# Substitutions in a minibinder against a DUF448 protein

The target was a DUF448 domain-containing protein from an Actinomycetes bacterium.

Target sequence: MSERSRTEPVRTCLGCRERSDRNTMLRLVVSGTAGSHVQLSPDPTGARPGRGGWIHPHCLDQAIARRGFGRAFRSGGPFDTSAVESYITALPPQ

Starting binder: QMTVEEQNLRRLKQARAILRIIREMLREGDINEDAVDVVRRRARKAAELIRYLEANGGAPEILREARRLQRQFRRILRRIRRALAAQQ

Folding the sequences together gives this model.
Amino acid sequence: MSERSRTEPVRTCLGCRERSDRNTMLRLVVSGTAGSHVQLSPDPTGARPGRGGWIHPHCLDQAIARRGFGRAFRSGGPFDTSAVESYITALPPQ
Amino acid sequence: QMTVEEQNLRRLKQARAILRIIREMLREGDINEDAVDVVRRRARKAAELIRYLEANGGAPEILREARRLQRQFRRILRRIRRALAAQQ
Repeated sequence: MSERSRTEPVRTCLGCRERSDRNTMLRLVVSGTAGSHVQLSPDPTGARPGRGGWIHPHCLDQAIARRGFGRAFRSGGPFDTSAVESYITALPPQ
Repeated sequence: QMTVEEQNLRRLKQARAILRIIREMLREGDINEDAVDVVRRRARKAAELIRYLEANGGAPEILREARRLQRQFRRILRRIRRALAAQQ
């Protein structure tokens, strides 16, 4: 029972800062660097290792504009979110 | 199941929402260089949608709104750049 509280299905969106069920959200991970940028990648299955952050698909631009990624990924950036944007664009509309 | 037009309308709605957020950030004096990237991307996506609709005879109201948003993103980009220059 107490072990389960550490895997709670609720996460805070890095864009809007609201708590939501993680099944409504997309997990993001750091996947490397390209030039001066920290690469972020979508992790839709949640299976990728490492520190993750969570966003609603519609909150990506707010997360970028409000600089929501730095604390979550312990990096000052800049962040390359192009792979995340491509993934979200390909999703069916919500 | 959504049509292409319904998808385009949703994307325009999301574009309007981010414009509102950026305007709020400008009013608060809480603007930064990452907002430049967001606005440039939205201007590019609006341009892509406009070209698609012109080539394919898309709904006139969607085309008008995409053109309006493109102009608003171009204008707000200049505002962001001026605000950032004033911080330095």

All structures and effects described here were computed, not measured by experiment.

## 1. E28A and R41Y

Binder Glu28, in helix 1, formed a salt bridge with target Arg66, while Arg41, in helix 2, bridged to target Asp61 and Glu85. Given both substitutions, the binder was predicted to bind far worse. No reliable pose emerged, plausibly because both charged partners were gone.

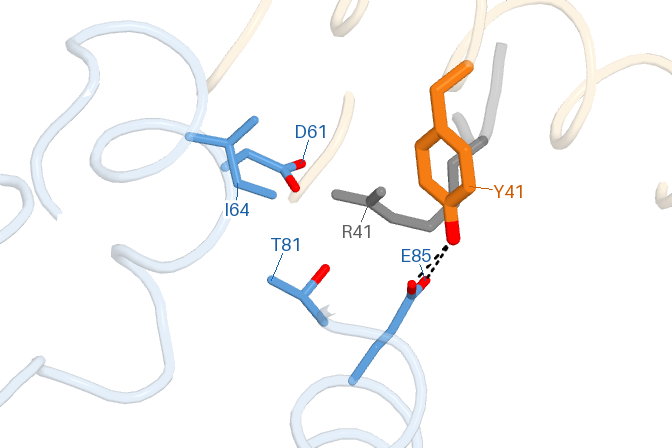
R41Y near target Asp61 and Glu85, with the old side chain gray, the new one orange and target residues blue. Here and below, any dashes link polar atoms that lie close in one sampled model; the text goes by what most predictions agree on, which may be fewer bonds.

## 2. R10F and I22S

In helix 1, binder Arg10 hydrogen-bonded to the backbone of target Gln94, and Ile22 grazed target Ala65. The mutant's predicted affinity decreased. Its placement was uncertain, so contacts offered no explanation, although phenylalanine cannot supply arginine's hydrogen bond.

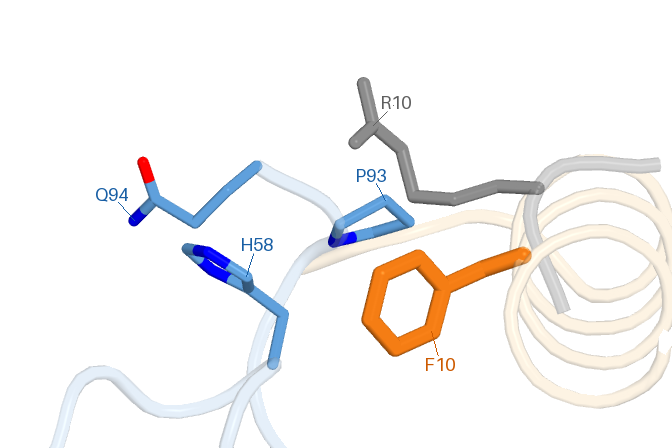
R10F overlaid on the baseline pose, near target His58, Pro93 and Gln94.

## 3. R10F, R11L, D34A and R41E

Binder Arg10 and Arg41 had the contacts just described, Arg11 had no steady partner, and Asp34, in helix 2, lay against target Ile64 and paired with target Arg67. This combination came out far worse in predicted binding. The model could not dock it convincingly. A glutamate facing target Asp61 and Glu85 suggested repulsion, but any of the substitutions could have contributed.

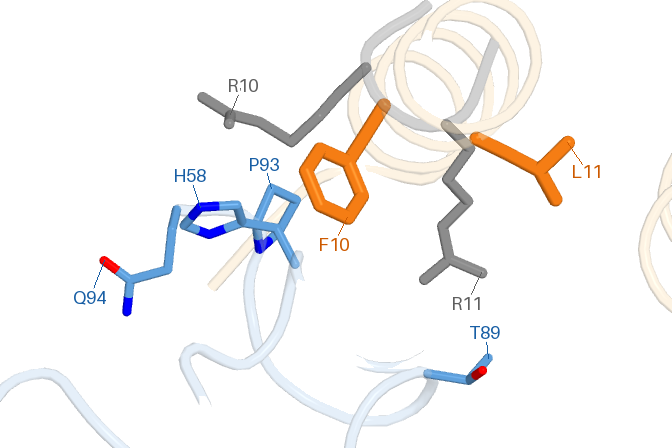
R10F and R11L overlaid on the baseline pose, near target His58, Pro93 and Gln94.

## 4. A17D and R42Q

Binder Ala17, in helix 1, made no lasting contact, and Arg42, in helix 2, formed a salt bridge with target Asp61. The computed verdict was a better binder, and this mutant became the baseline.

Asp17 hydrogen-bonded to target Gln62 and paired with target Arg66, while Gln42 held Asp61 through a hydrogen bond. The pose shifted: binder Arg10 settled against target His58, Gln14 bonded to target Gln62, and Glu24 lost target Arg66. The new acid probably helped, though its effect was not isolated.

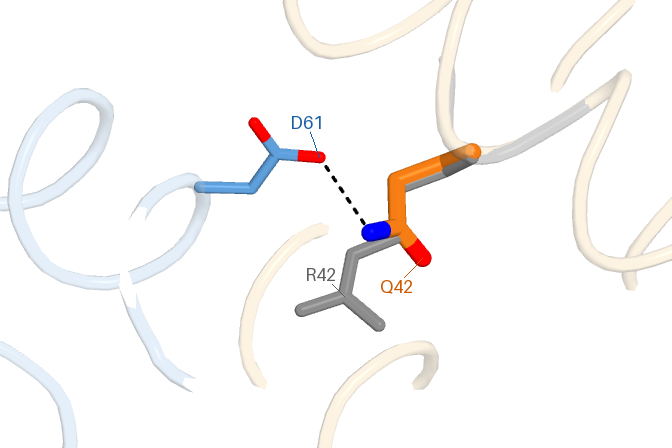
R42Q beside target Asp61, with the earlier binder overlaid on the mutant's pose.

## 5. R10K and Q14N

Binder Arg10 rested on target His58, and Gln14, a turn along helix 1, hydrogen-bonded to the His58 backbone and to target Gln62. Modelled binding strength was lower than the baseline's. Asn14 kept both bonds, but Lys10 only brushed His58, perhaps because lysine lacks arginine's flat guanidinium surface.

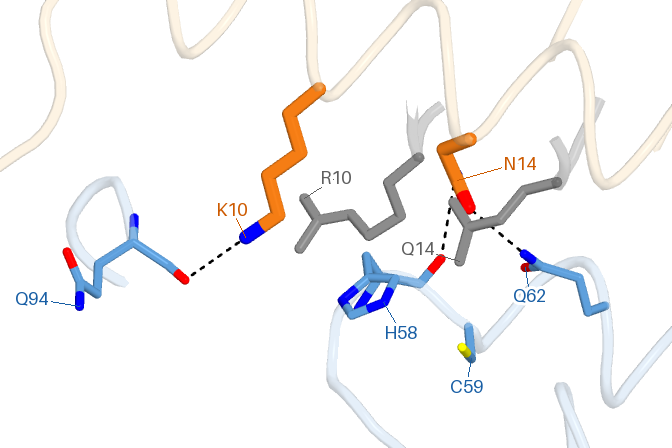
Q14N and R10K near target His58, Gln62 and Gln94.

## 6. I18V and M25A

In helix 1, binder Ile18 packed against target Asp61 and Gln62, while Met25 skimmed target Ala65 and Arg67. Swapping in the smaller residues left predicted binding about the same, and neither was kept. Val18 preserved the packing and Ala25 lost contact, suggesting that the extra bulk had added little.

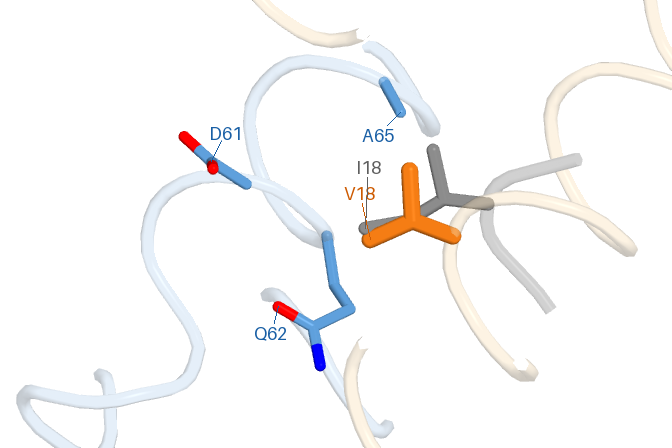
I18V near target Asp61, Gln62 and Ala65.

## 7. R10E and R41Q

Binder Arg10 lay on target His58, and Arg41 bridged to target Asp61 and Glu85. With these substitutions, the binder was expected to bind far worse. No dependable complex was found. Removing positive charge opposite the target's acids was a plausible cause, though the reversal at position 10 could also have mattered.

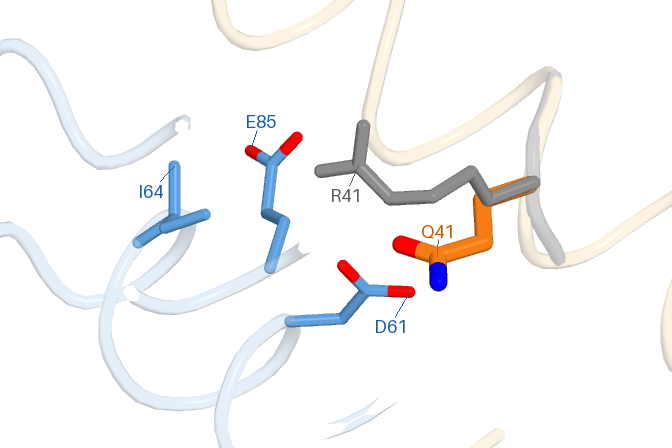
R41Q overlaid on the baseline pose, near target Asp61, Ile64 and Glu85.

## 8. R10L, R20F, I31V and K45L

Binder Arg10 touched target His58, Arg20 sat near the like-charged target Arg66, loop residue Ile31 grazed target Arg67, and Lys45, in helix 2, paired with target Asp61. Computed affinity fell sharply. The pose was unresolved, but any relief of repulsion at position 20 was presumably outweighed by losses such as the Lys45 salt bridge.

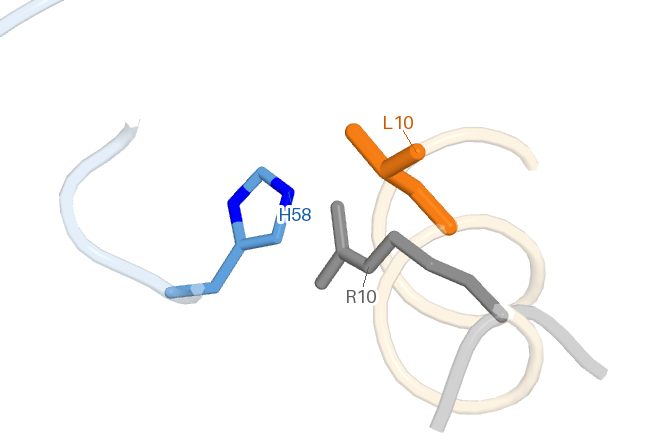
R10L beside target His58.

## 9. Q14T and D37R

Binder Gln14 hydrogen-bonded to target His58 and Gln62, whereas Asp37, in helix 2, had no steady partner. Here the prediction was for tighter binding, and the mutant became the baseline.

Thr14 gave up those bonds and simply packed against Gln62. Arg37 hydrogen-bonded to target Thr81 and formed a salt bridge with target Glu85. Replacing an acid with a base beside Glu85 seemed the likelier source of the gain, though the substitutions were only tested together.

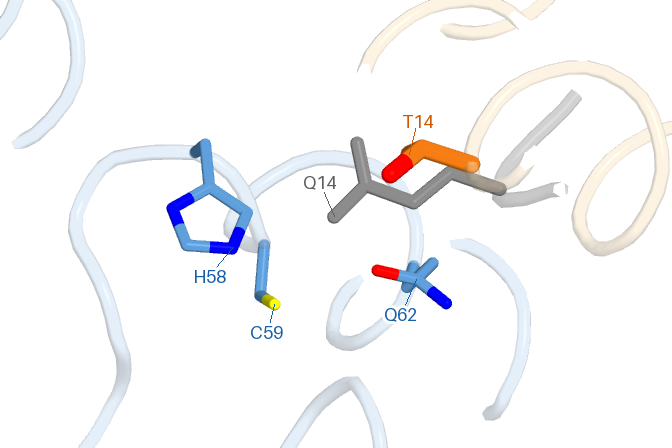
Q14T near target His58, Cys59 and Gln62.

## 10. I21V and R41S

Binder Ile21, in helix 1, packed against target Ala65 and Arg66, and Arg41 still bridged to target Asp61 and Glu85. The model called this a roughly neutral change, and the baseline stood.

Val21 kept both contacts, Ser41 hydrogen-bonded to Asp61, and binder Lys13 picked up target Glu18. Arg41 was therefore dispensable in this background, perhaps because Arg37 now also engaged Glu85.

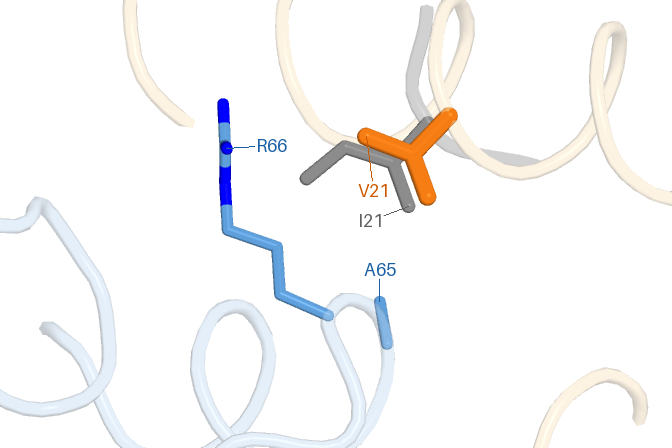
I21V near target Ala65 and Arg66.

## 11. I18H and V38E

Binder Ile18 lay against target Asp61 and Gln62, and Val38, in helix 2, against target Asp61 and Ile64. Predicted binding strength was far below the baseline's. There was no trustworthy pose. Polar groups probably suited this close packing poorly, especially a carboxylate beside Asp61.

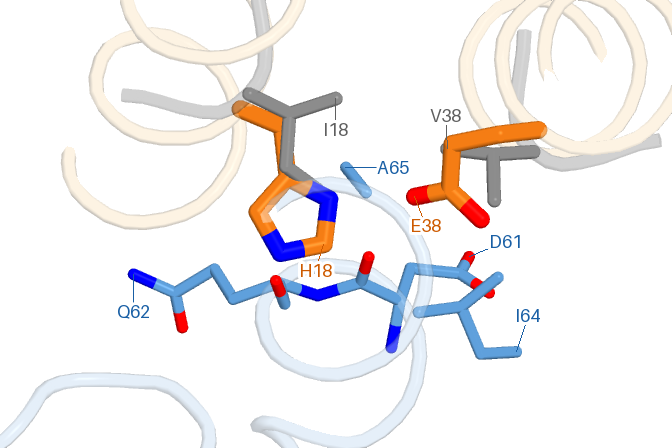
I18H and V38E overlaid on the baseline pose, near target Asp61, Gln62, Ile64 and Ala65.

## 12. R10Q and R41K

Binder Arg10 packed against target His58, and Arg41 paired with target Asp61 and Glu85. Introducing glutamine and lysine made a weaker binder in the model. Both new residues kept those partners, so local contacts did not explain the drop. Further away, binder Asp17 lost target Gln62 and Arg66.

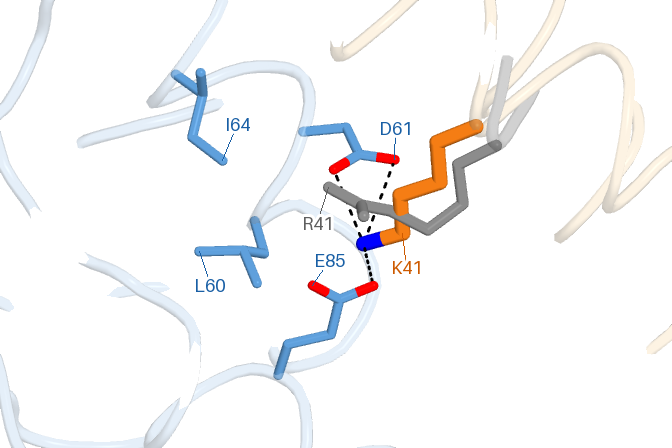
R41K near target Asp61, Ile64 and Glu85.

## 13. R10T and I21A

Binder Arg10 again rested on target His58, and Ile21 spanned target Ala65 and Arg66. With both shortened, the binder was predicted to bind worse. Thr10 made no steady contact, Ala21 reached only Ala65, and binder Arg37 lost its bond to target Thr81. The smaller side chains probably left too little packing along helix 1.

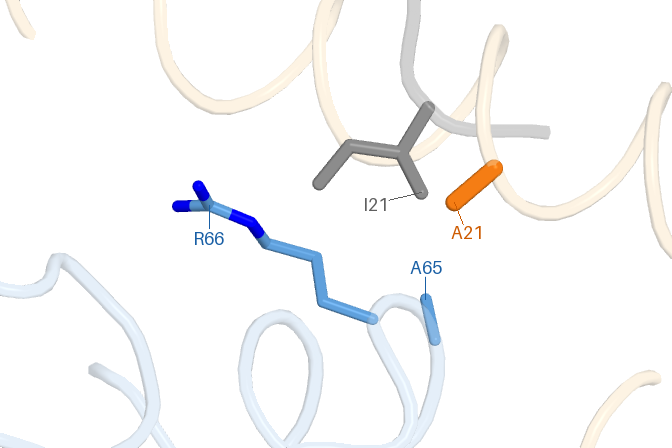
I21A near target Ala65 and Arg66.

## 14. R10N, T14N, I18R and V38Y

Binder Arg10 touched target His58, Thr14 touched target Gln62, and Ile18 and Val38 flanked target Asp61. Predicted affinity dropped steeply. The binder could not be placed with confidence. Arginine and tyrosine may have crowded the target helix, although four simultaneous substitutions left the cause open.

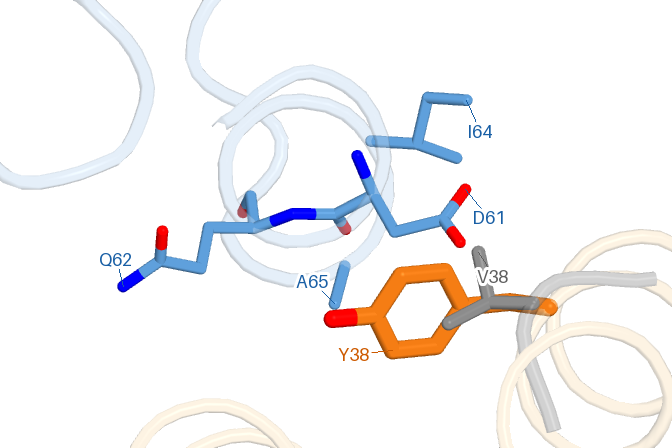
V38Y overlaid on the baseline pose, near target Asp61, Gln62, Ile64 and Ala65.

## 15. I18V and N32D

Binder Ile18 packed against target Asp61 and Gln62, while Asn32, in the loop between the helices, made only glancing contact with target Arg67. This pair bound better in the model and became the baseline.

Val18 kept its packing, and Asp32 lay against Arg67 and formed a salt bridge with it, although binder Asp17 lost target Gln62 and Arg66. Since I18V had been part of a neutral mutant, the new charge pair was the likelier contributor.

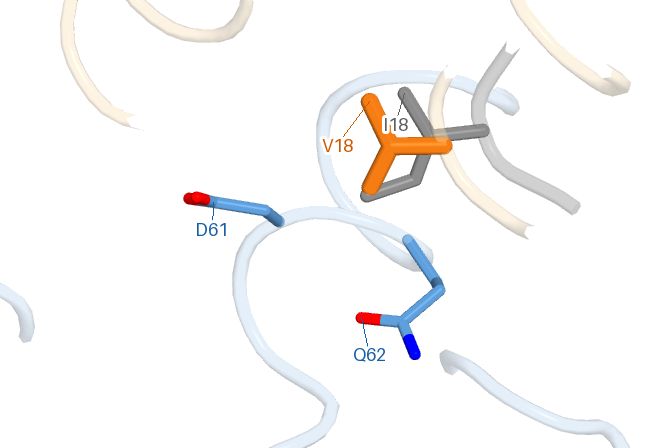
I18V near target Asp61 and Gln62.

## 16. I21L, D34A, A35I and Q42R

Binder Ile21 touched target Gln62, Ala65 and Arg66. In helix 2, Asp34 packed against target Ile64, Ala35 had no steady contact, and Gln42 hydrogen-bonded to target Asp61. The computed result was a better binder, and all four substitutions were kept.

Leu21 touched only Ala65, and Ala34 grazed target Ile64 and Thr81. Ile35 packed against target Arg67, and the restored Arg42 formed a salt bridge with Asp61. These last two contacts plausibly outweighed the lost packing, though neither was tested alone.

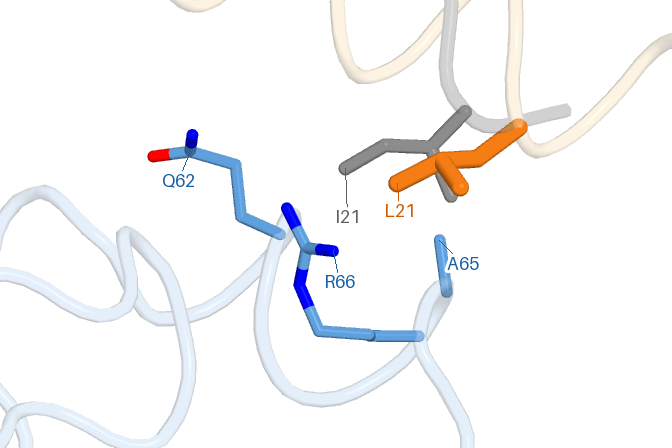
I21L near target Gln62, Ala65 and Arg66.

## The best design

Mutant 16 was the best overall, with a confidently modelled interface and far better predicted binding than the start. It carried Q14T, A17D, I18V, I21L, N32D, D34A, A35I and D37R.

Final binder: QMTVEEQNLRRLKTARDVLRLIREMLREGDIDEAIVRVVRRRARKAAELIRYLEANGGAPEILREARRLQRQFRRILRRIRRALAAQQ

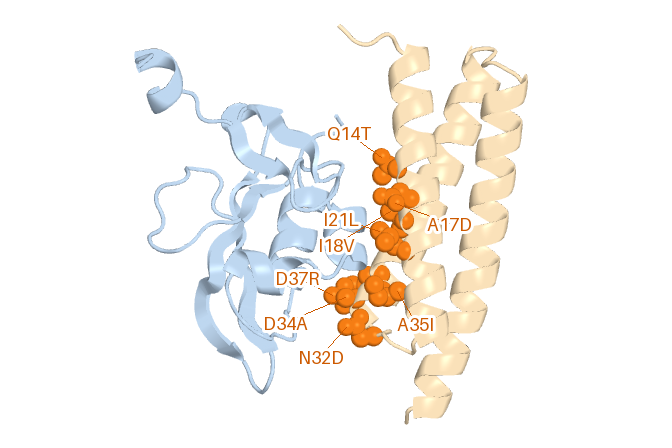
The final complex, with the target pale blue, the binder pale orange and side chains differing from the start as orange spheres.

## What the target wanted

The predictions favored complementary charges around a compact aliphatic center. Binder arginines at 37, 41 and 42 met target Asp61 and Glu85, although Ser41 was tolerated with Arg37 present. Loop aspartates at 30 and 32 paired with target Arg67, against which Ile35 also packed.

Between these regions, the models favored valine or isoleucine at binder position 18, valine at 38, and an aliphatic residue larger than alanine at 21, covering target Asp61, Gln62, Ile64 and Ala65. Binder Thr14 and Asp17 engaged target Gln62. Arginine was the safest choice at 10, against target His58: every mutant replacing it fared worse, though each carried other substitutions.

With the same caveat, the predictions argued against bulky or charged residues at binder positions 18 and 38, acids facing target Asp61 and Glu85, and removing several salt bridges at once.